Target, the toxin component of a toxin-antitoxin system from Ruminococcus albus (possibly a single domain of it): MDTLNFEWDEHKNEINKKKHGLSFETATEVFYDELAILFDDPDHSDDEERFLIIGTLKSSKICIVSHCYRDNDNVIRLISARMATKSEIRYYQEGV

Starting binder, a nanobody of 112 residues: EVQLVESGGGLVQAGGSLRLSCVASGIRVSYVTLAWYRQPPGNERDWVATIGLVGARYADSVKGRFTVSRDNAKNTLYLQMNSLEPEDTATYYCWDRSRNIWGQGTLVTVSS

The predicted pose of the binder on its target:
């Protein structure tokens, strides 16, 4: 069983919980979804490359998580997380 | 601009092995979901394998014989193919799912 290392700004986590009803602790679950789709986040080009992952939570809900990599790619830093839209769910379900 | 370039195909006898490479530019192979597909002569493209962040998945027909991996330093996706059979004869493509971008393919021919 692979173990990933996560980090985040706790203030951003509190904002995310308030705005989207989803904690970063719970959002980490999508990174263990073997069907998850990882892709670039082209709309964000500041100091640090950002990426998106769409995948399932243990609850079977589908969410999308914005993240970046730290510590020579050994740590995944969560930036934001939300439930997938209808079109994003269809995109995920059309999978491989 | 994203580009994927496959190589390593060729003629091999049944039971043999080959390793295919897919060199990427414009993306980092460690940060996106990538897949191998193959197109047997005269047929549709068939899914072979997908590699994500924490693991890989394989079509039933290749499970146990093929292994997908990547080398982040070379920005390259690999497909190690062992115990090759004539039915594995196909043009092999790597695919970036998020952008729907394909490489140009590399031909594998497995002779009996």
């Amino acid at each position: 069983m692979d173990t990933l290392n996560f980090e985040w700004d706790e203030h951003k986590n509190e904002i995310n919980k308030k705005k989207h009803g989803l904690s970063f602790e719970t959002a980490t679950e999508v990174f263990y979804d073997e069907l998850a789709i990882l892709f670039d986040d082209p709309d964000h080009s500041d100091d640090e490359e950002r990426f998106l992952i769409i995948g399932t939570l243990k609850s079977s809900k589908i969410c999308i998580v914005s993240h970046c990599y730290r510590d020579n790619d050994n740590v995944i830093r969560l930036i934001s997380a939300r439930m997938a839209t209808k079109s994003e769910i269809r995109y995920y379900q059309e999978g491989v | 601009e994203v580009q994927l370039v496959e190589s390593g195909g060729g003629l091999v006898q049944a039971g043999g092995s080959l390793r295919l490479s897919c060199v990427a530019s414009g993306i980092r192979v460690s940060y996106v979901t990538l897949a191998w597909y193959r197109q047997p002569p005269g047929n549709e493209r068939d899914w072979v394998a997908t590699i994500g962040l924490v693991g890989a998945r394989y079509a039933d027909s290749v499970k146990g014989r093929f292994t997908v991996s990547r080398d982040n330093a070379k920005n390259t996706l690999y497909l190690q193919m062992n115990s090759l059979e004539p039915e594995d004869t196909a043009t092999y493509y790597c695919w970036d799912r998020s952008r729907n971008i394909w490489g140009q393919g590399t031909l594998v021919t497995v002779s009996s």

Residues are numbered sequentially along each chain, without an antibody scheme. Every structure and binding outcome here was computed, and none was measured.

The site combined helical residues of the target (F31, Y32, Y91), strand residues (notably I37 to D40, F51 and Y69) and loops carrying the acids E34, E49 and D73. In the binder's CDR1, R28 formed a salt bridge with target E49, Y31 lay against target F51, Y69 and D73, and V32 and T33 met the target's strand. CDR2 faced target F31 to L35, while CDR3 reached target I37, F39, D40 and Y91. Mutations always refer to the binder, and each round was compared with the baseline, the best design up to that point.

## Round 1: positions 52 and 53

Together, G52->M and L53->V were expected to weaken the complex with the target greatly. In the starting CDR2, G52 had grazed target L38, and L53 had rested against target F31. The mutant could not be placed reliably, so it offered no new contacts to inspect. Methionine adds bulk where glycine has none, and valine shortens the reach of leucine. Either might have spoiled the fit, and both were dropped.

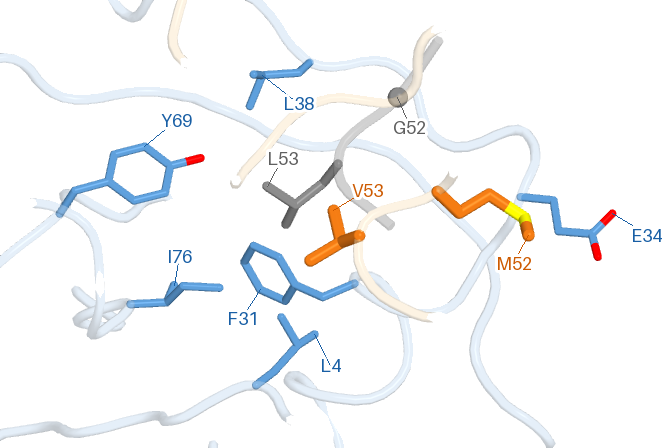
G52->M and L53->V near target F31, L38 and Y69, with old side chains in gray, new ones in orange and target residues in blue. Throughout, dashed lines are the polar contacts of just the one model drawn; the description keeps to bonds found in a majority of the models.

## Round 2: position 57

The predicted outcome of R57->K was no real change in binding. The CDR2 arginine had lain against target E34 and L35, whereas lysine kept only the L35 contact. Both residues offer a positive charge on a long hydrocarbon stem, which may have been all this position required. The baseline kept R57.

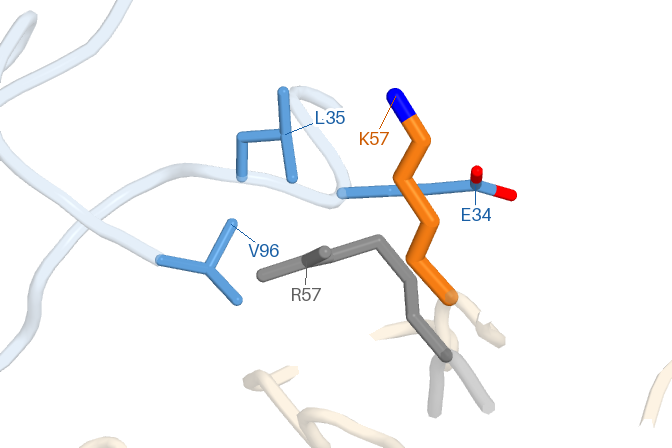
R57->K with target E34, L35 and V96.

## Round 3: position 26

With G26->K, predicted affinity held about level. This CDR1 glycine had only brushed target D40, and the lysine found no lasting partner. Elsewhere, binder framework residue Y37 came against target V96, to no evident benefit. A positive charge can suit an acidic surface, but this one apparently had no acid within useful reach. The mutation was not kept.

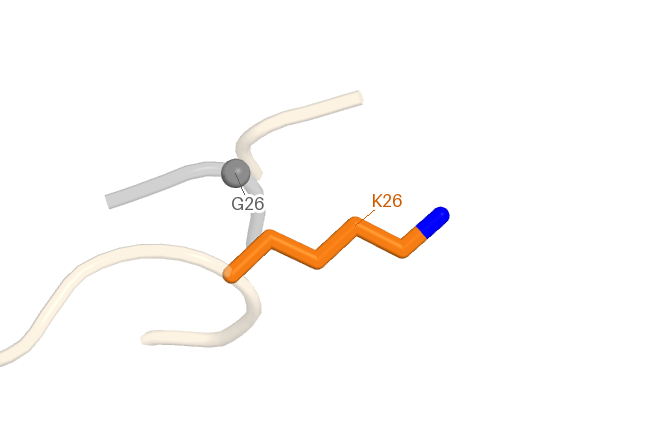
G26->K, with no target residue close enough to be drawn.

## Round 4: positions 33 and 52

Once T33->W and G52->I were introduced, the modelled interaction weakened. T33 in CDR1 had hydrogen-bonded to the backbone of target A36 and L38, leaned on target I37, and paired its own backbone with that of L38. G52 had sat at the edge of the same L38. No dependable pose emerged for the mutant. Two enlarged residues may have held the binder away from the strand, though their effects could not be separated. The starting design remained the baseline.

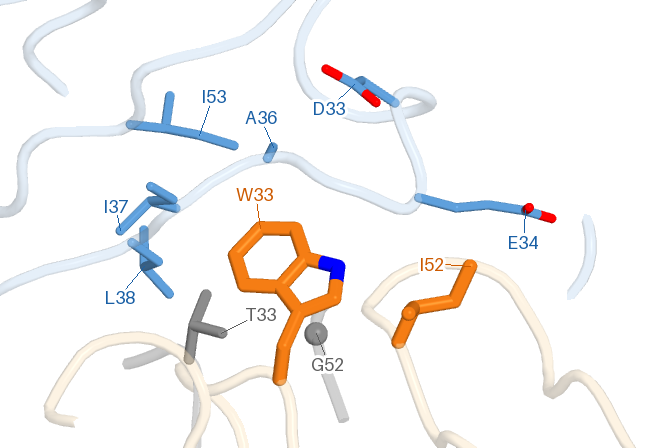
T33->W and G52->I beside target A36, I37 and L38.

## Round 5: position 98

S98->E was expected to weaken the complex. The small CDR3 serine had sat against the ring of target F39, and with glutamate the binder's placement became uncertain. Glutamate is longer and negatively charged, so it may have been a poor neighbour both for that nonpolar ring and for the adjacent target D40. S98 stayed.

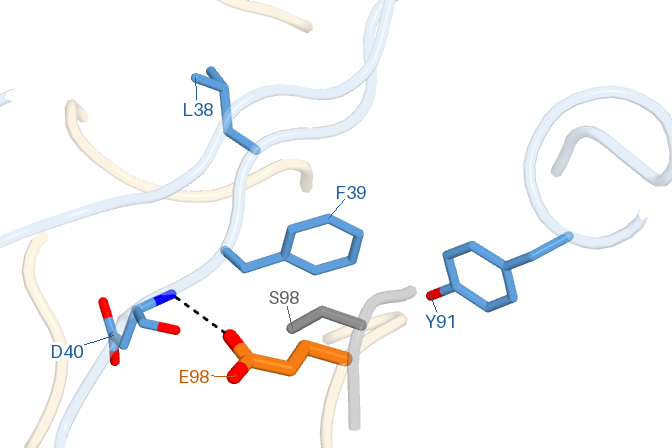
S98->E near target F39, D40 and Y91.

## Round 6: position 50

The computed outcome of T50->L was essentially unchanged binding. In CDR2, threonine had just reached target V96, and leucine made fuller contact with it. Binder V32 also gained contact with target L38. Leucine against valine is a sensible hydrophobic pairing, but V96 ends the target sequence and may be too mobile to reward it. The mutation was not carried forward.

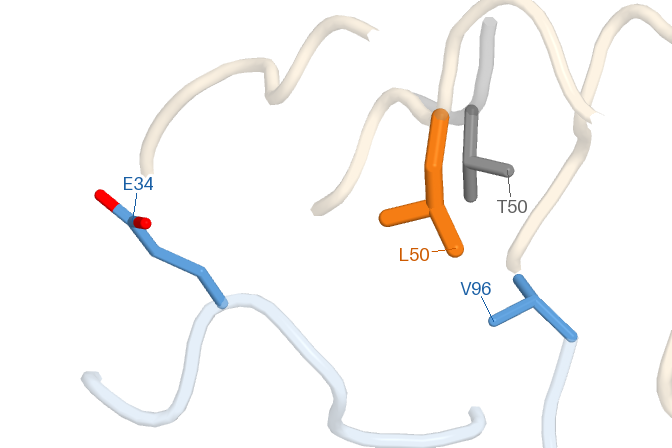
T50->L with target E34 and V96.

## Round 7: position 97

As a result of R97->S, predicted affinity decreased. The CDR3 arginine had stretched along target I37, Y91 and G95, hydrogen-bonding to both the backbone and the side chain of Y91. The serine variant had no trustworthy pose. It is tempting to blame the missing arginine contacts, but a substitution also changes the shapes a loop prefers, and this result could not distinguish the two. The baseline was unchanged.

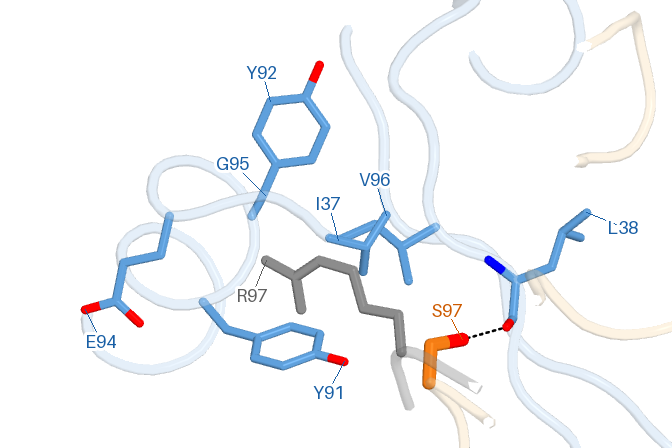
R97->S near target I37, Y91 and G95.

## Round 8: positions 53 and 97

Once L53->Y and R97->S were introduced together, the modelled interaction weakened sharply. These mutations replaced the leucine against target F31 and the arginine against target Y91, and the resulting complex was too uncertain to interpret. Since R97->S alone had done less harm, tyrosine probably added to the damage, perhaps because its rigid ring and hydroxyl fitted poorly in leucine's space. Neither was kept.

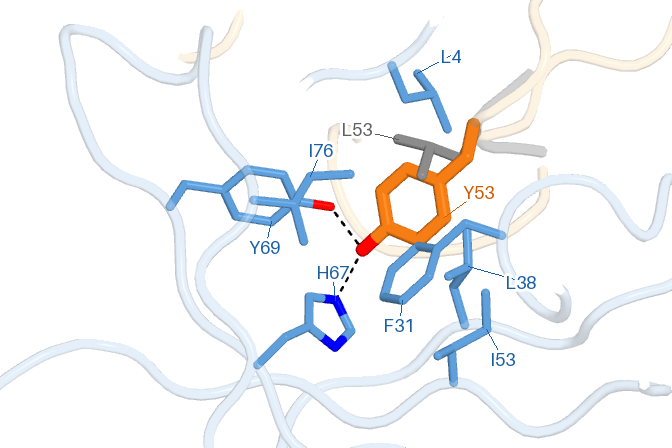
L53->Y among target F31, L38, Y69 and I76.

## Round 9: positions 53 and 97

The pair L53->F and R97->L was expected to weaken the complex severely. Again the binder found no convincing pose. Phenylalanine kept position 53 hydrophobic but offered a broader side chain to target F31, while leucine could not reproduce arginine's side-chain hydrogen bonding to target Y91. Neither mutation was tested alone, so the loss could not be assigned. Both were discarded.

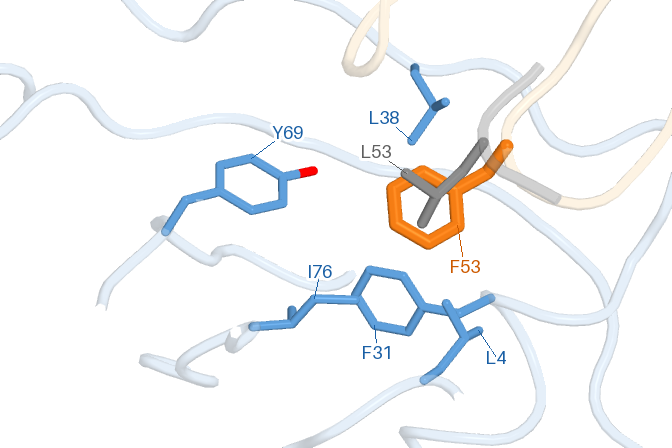
L53->F among target F31, L38, Y69 and I76.

## Round 10: positions 30 and 97

The predicted outcome of S30->K with R97->G was a large gain in binding. S30 in CDR1 had lacked a steady partner, whereas K30 reached target D73 and formed a salt bridge. G97 gave up the arginine's side-chain contacts but hydrogen-bonded through its backbone to target Y91. Binder N100 also settled against Y91, while binder V54 drew back from target L4.

The lysine supplied a complementary charge, and glycine's flexibility may have let CDR3 adopt a shape that serine did not favor. Neither can take the credit alone, although the arginine's contacts were evidently dispensable in this combination. The double mutant became the baseline.

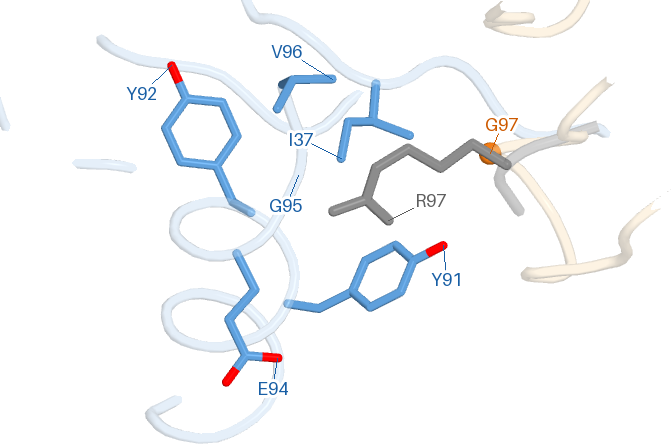
R97->G beside target I37, Y91 and G95.

## Round 11: position 54

With V54->L, predicted affinity increased. In the new baseline, this CDR2 valine had only skimmed target L4, F31 and Y32. Leucine, one carbon longer, made firm contact with Y32. The likely advantage was enough reach to lay a nonpolar group against the aromatic ring without much added bulk. L54 joined K30 and G97 in the baseline.

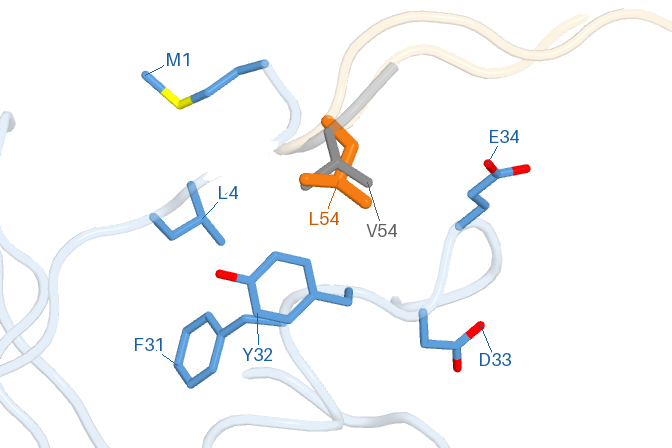
V54->L near target L4, F31 and Y32.

## Round 12: position 54

Once L54->F was introduced, the modelled interaction weakened greatly. Phenylalanine lost leucine's contact with target Y32 and lay against target L4 and I76 instead. These new partners were hydrophobic too, so hydrophobicity alone did not explain the preference. The larger, flat ring probably could not occupy leucine's position, and its alternative was a poor substitute. L54 was retained.

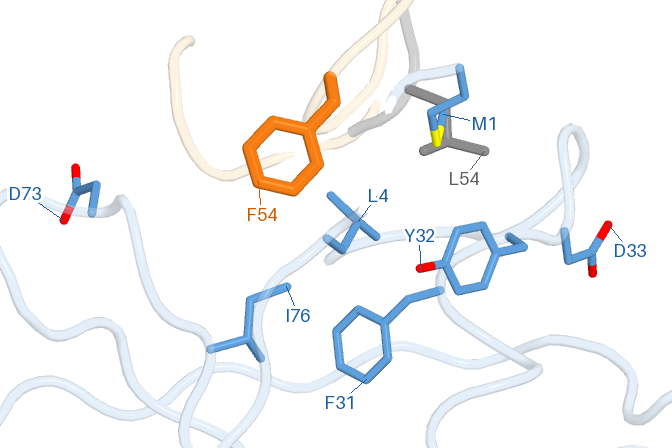
L54->F with target L4, Y32 and I76.

## Round 13: position 97

G97->I was expected to weaken the complex. Isoleucine kept the backbone hydrogen bond to target Y91 and added contacts with target I37 and G95. Binder S98 gained a backbone hydrogen bond to Y91, and binder L53 reached target L38. However, binder T33 lost its hydrogen bond to the backbone of target A36, and binder N100 left Y91.

The branched side chain may have shifted CDR3 and disturbed the fit along the strand. Always look beyond the mutated residue, since local gains can come with losses elsewhere. G97 stayed.

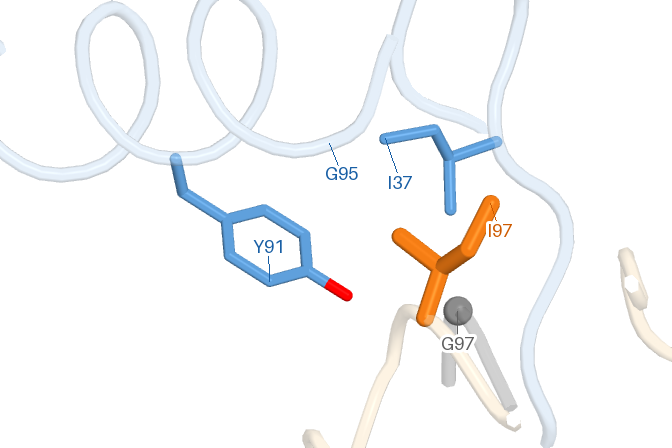
G97->I with target I37, Y91 and G95.

## Round 14: position 33

The computed outcome of T33->W, this time alone, was a large loss of binding. Threonine had tied CDR1 to the backbone of target A36 and L38 while touching I37, and the tryptophan variant could not be positioned with confidence. A small hydroxyl-bearing residue suits such a close approach to a strand. Tryptophan removes the hydroxyl and probably obstructed the backbone pairing as well. The baseline kept T33.

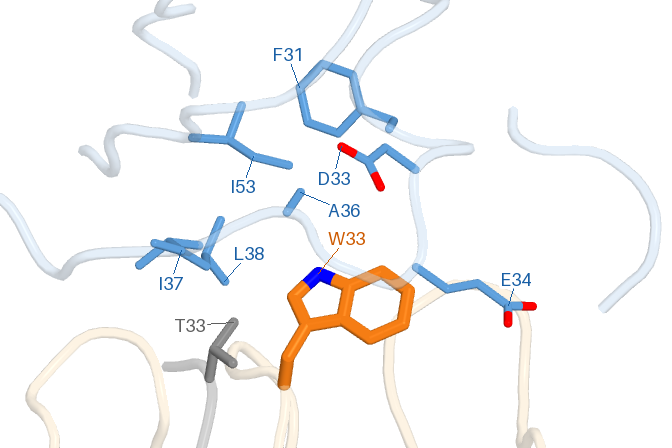
T33->W beside target A36, I37 and L38.

## Round 15: position 54

As a result of L54->R, predicted affinity decreased. Arginine still lay against target Y32, and binder L53 gained contact with target L38, so the contacts alone did not explain the decline. One possibility is that a flexible, charged side chain with no salt-bridge partner covered the ring less favorably than compact leucine. The mutation was dropped.

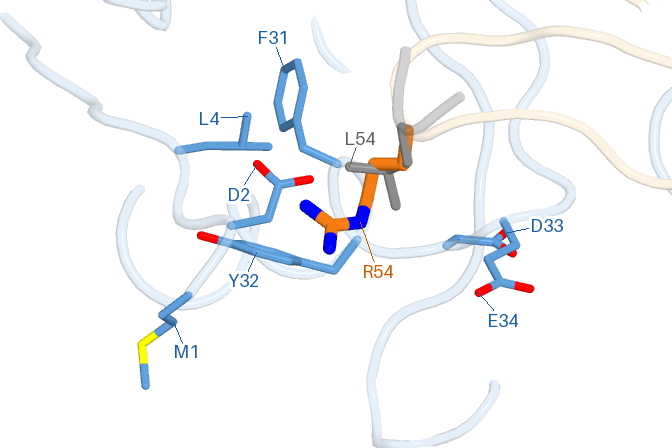
L54->R near target F31, Y32, D33 and E34.

## Round 16: position 53

Once L53->R was introduced, the modelled interaction became much weaker. Leucine's contact with target F31 disappeared, and arginine lay against target Y69 instead. The surroundings are largely nonpolar, so placing a charge there was probably costly. This single mutation supported what the combinations containing valine, tyrosine and phenylalanine had only suggested, that position 53 favored leucine's shape and character. L53 remained.

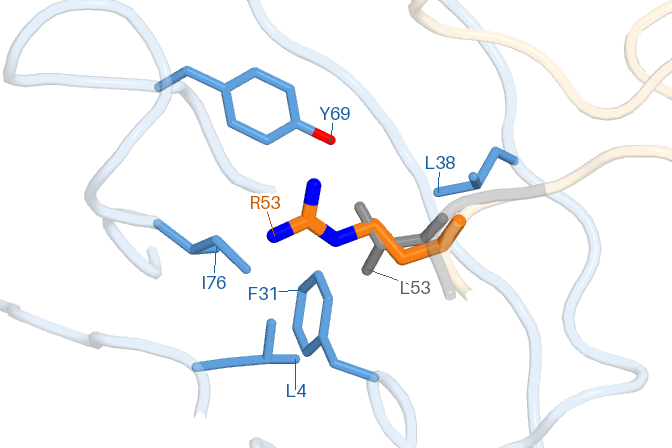
L53->R among target F31, L38, Y69 and I76.

## Round 17: position 52

G52->I on its own was expected to weaken the complex greatly. Glycine's faint contact with target L38 gave way to an equally faint one with target A36, and binder L54 lost its contact with target Y32. Glycine may have supplied clearance or a backbone shape that positioned CDR2, which would also fit the earlier losses involving methionine or isoleucine here. The mutation was not adopted.

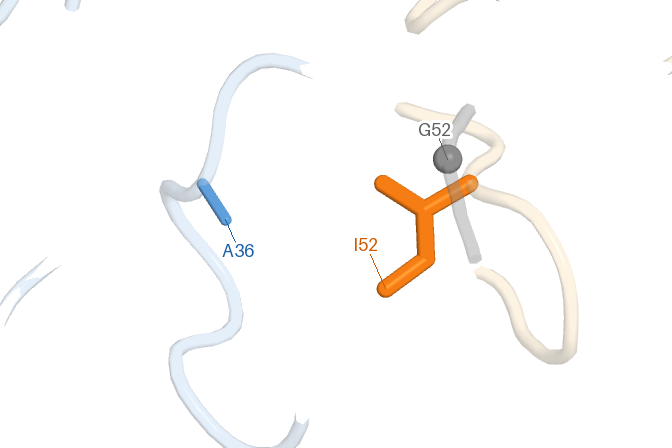
G52->I next to target A36.

## The resulting design

The best design overall came from round 11 and carried S30->K, V54->L and R97->G. It was predicted to bind far better than the starting nanobody, although its modelled interface was only moderately confident.

Final sequence: EVQLVESGGGLVQAGGSLRLSCVASGIRVKYVTLAWYRQPPGNERDWVATIGLLGARYADSVKGRFTVSRDNAKNTLYLQMNSLEPEDTATYYCWDGSRNIWGQGTLVTVSS

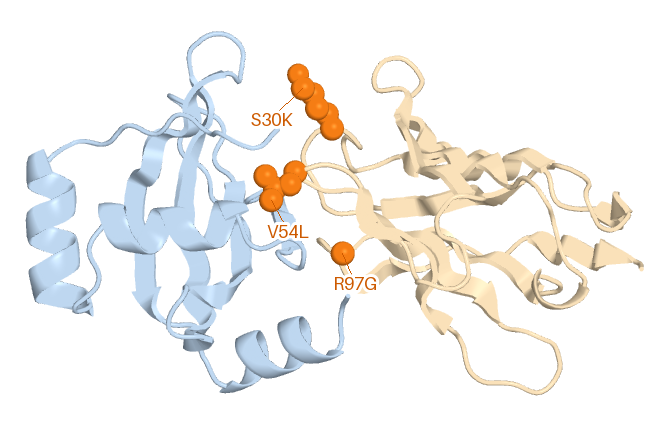
The whole final complex, with the target in pale blue, the binder in pale orange and side chains that differ from the start as orange spheres.

## What this target wants from a binder

The predictions favored a close fit along the target's A36 to F39 stretch, with binder T33 hydrogen-bonding to its backbone and a small, uncharged S98 beside F39. In CDR2, they favored glycine at 52 and leucines at 53 and 54, against target F31 and Y32. In CDR3, glycine at 97 was preferred to isoleucine, with its backbone and binder N100 both engaging target Y91.

The best model also paired binder R28, K30 and R99 with target E49, D73 and D40, respectively, and set binder Y31 against target F51, Y69 and D73. Of these positions only 30 was varied, and only together with 97.

The predictions argued against bulk at binder positions 33 and 52, aromatic rings or arginine at 54, arginine and probably aromatic rings at 53, and glutamate at 98. The changes tried at 26, 50 and 57 made little difference.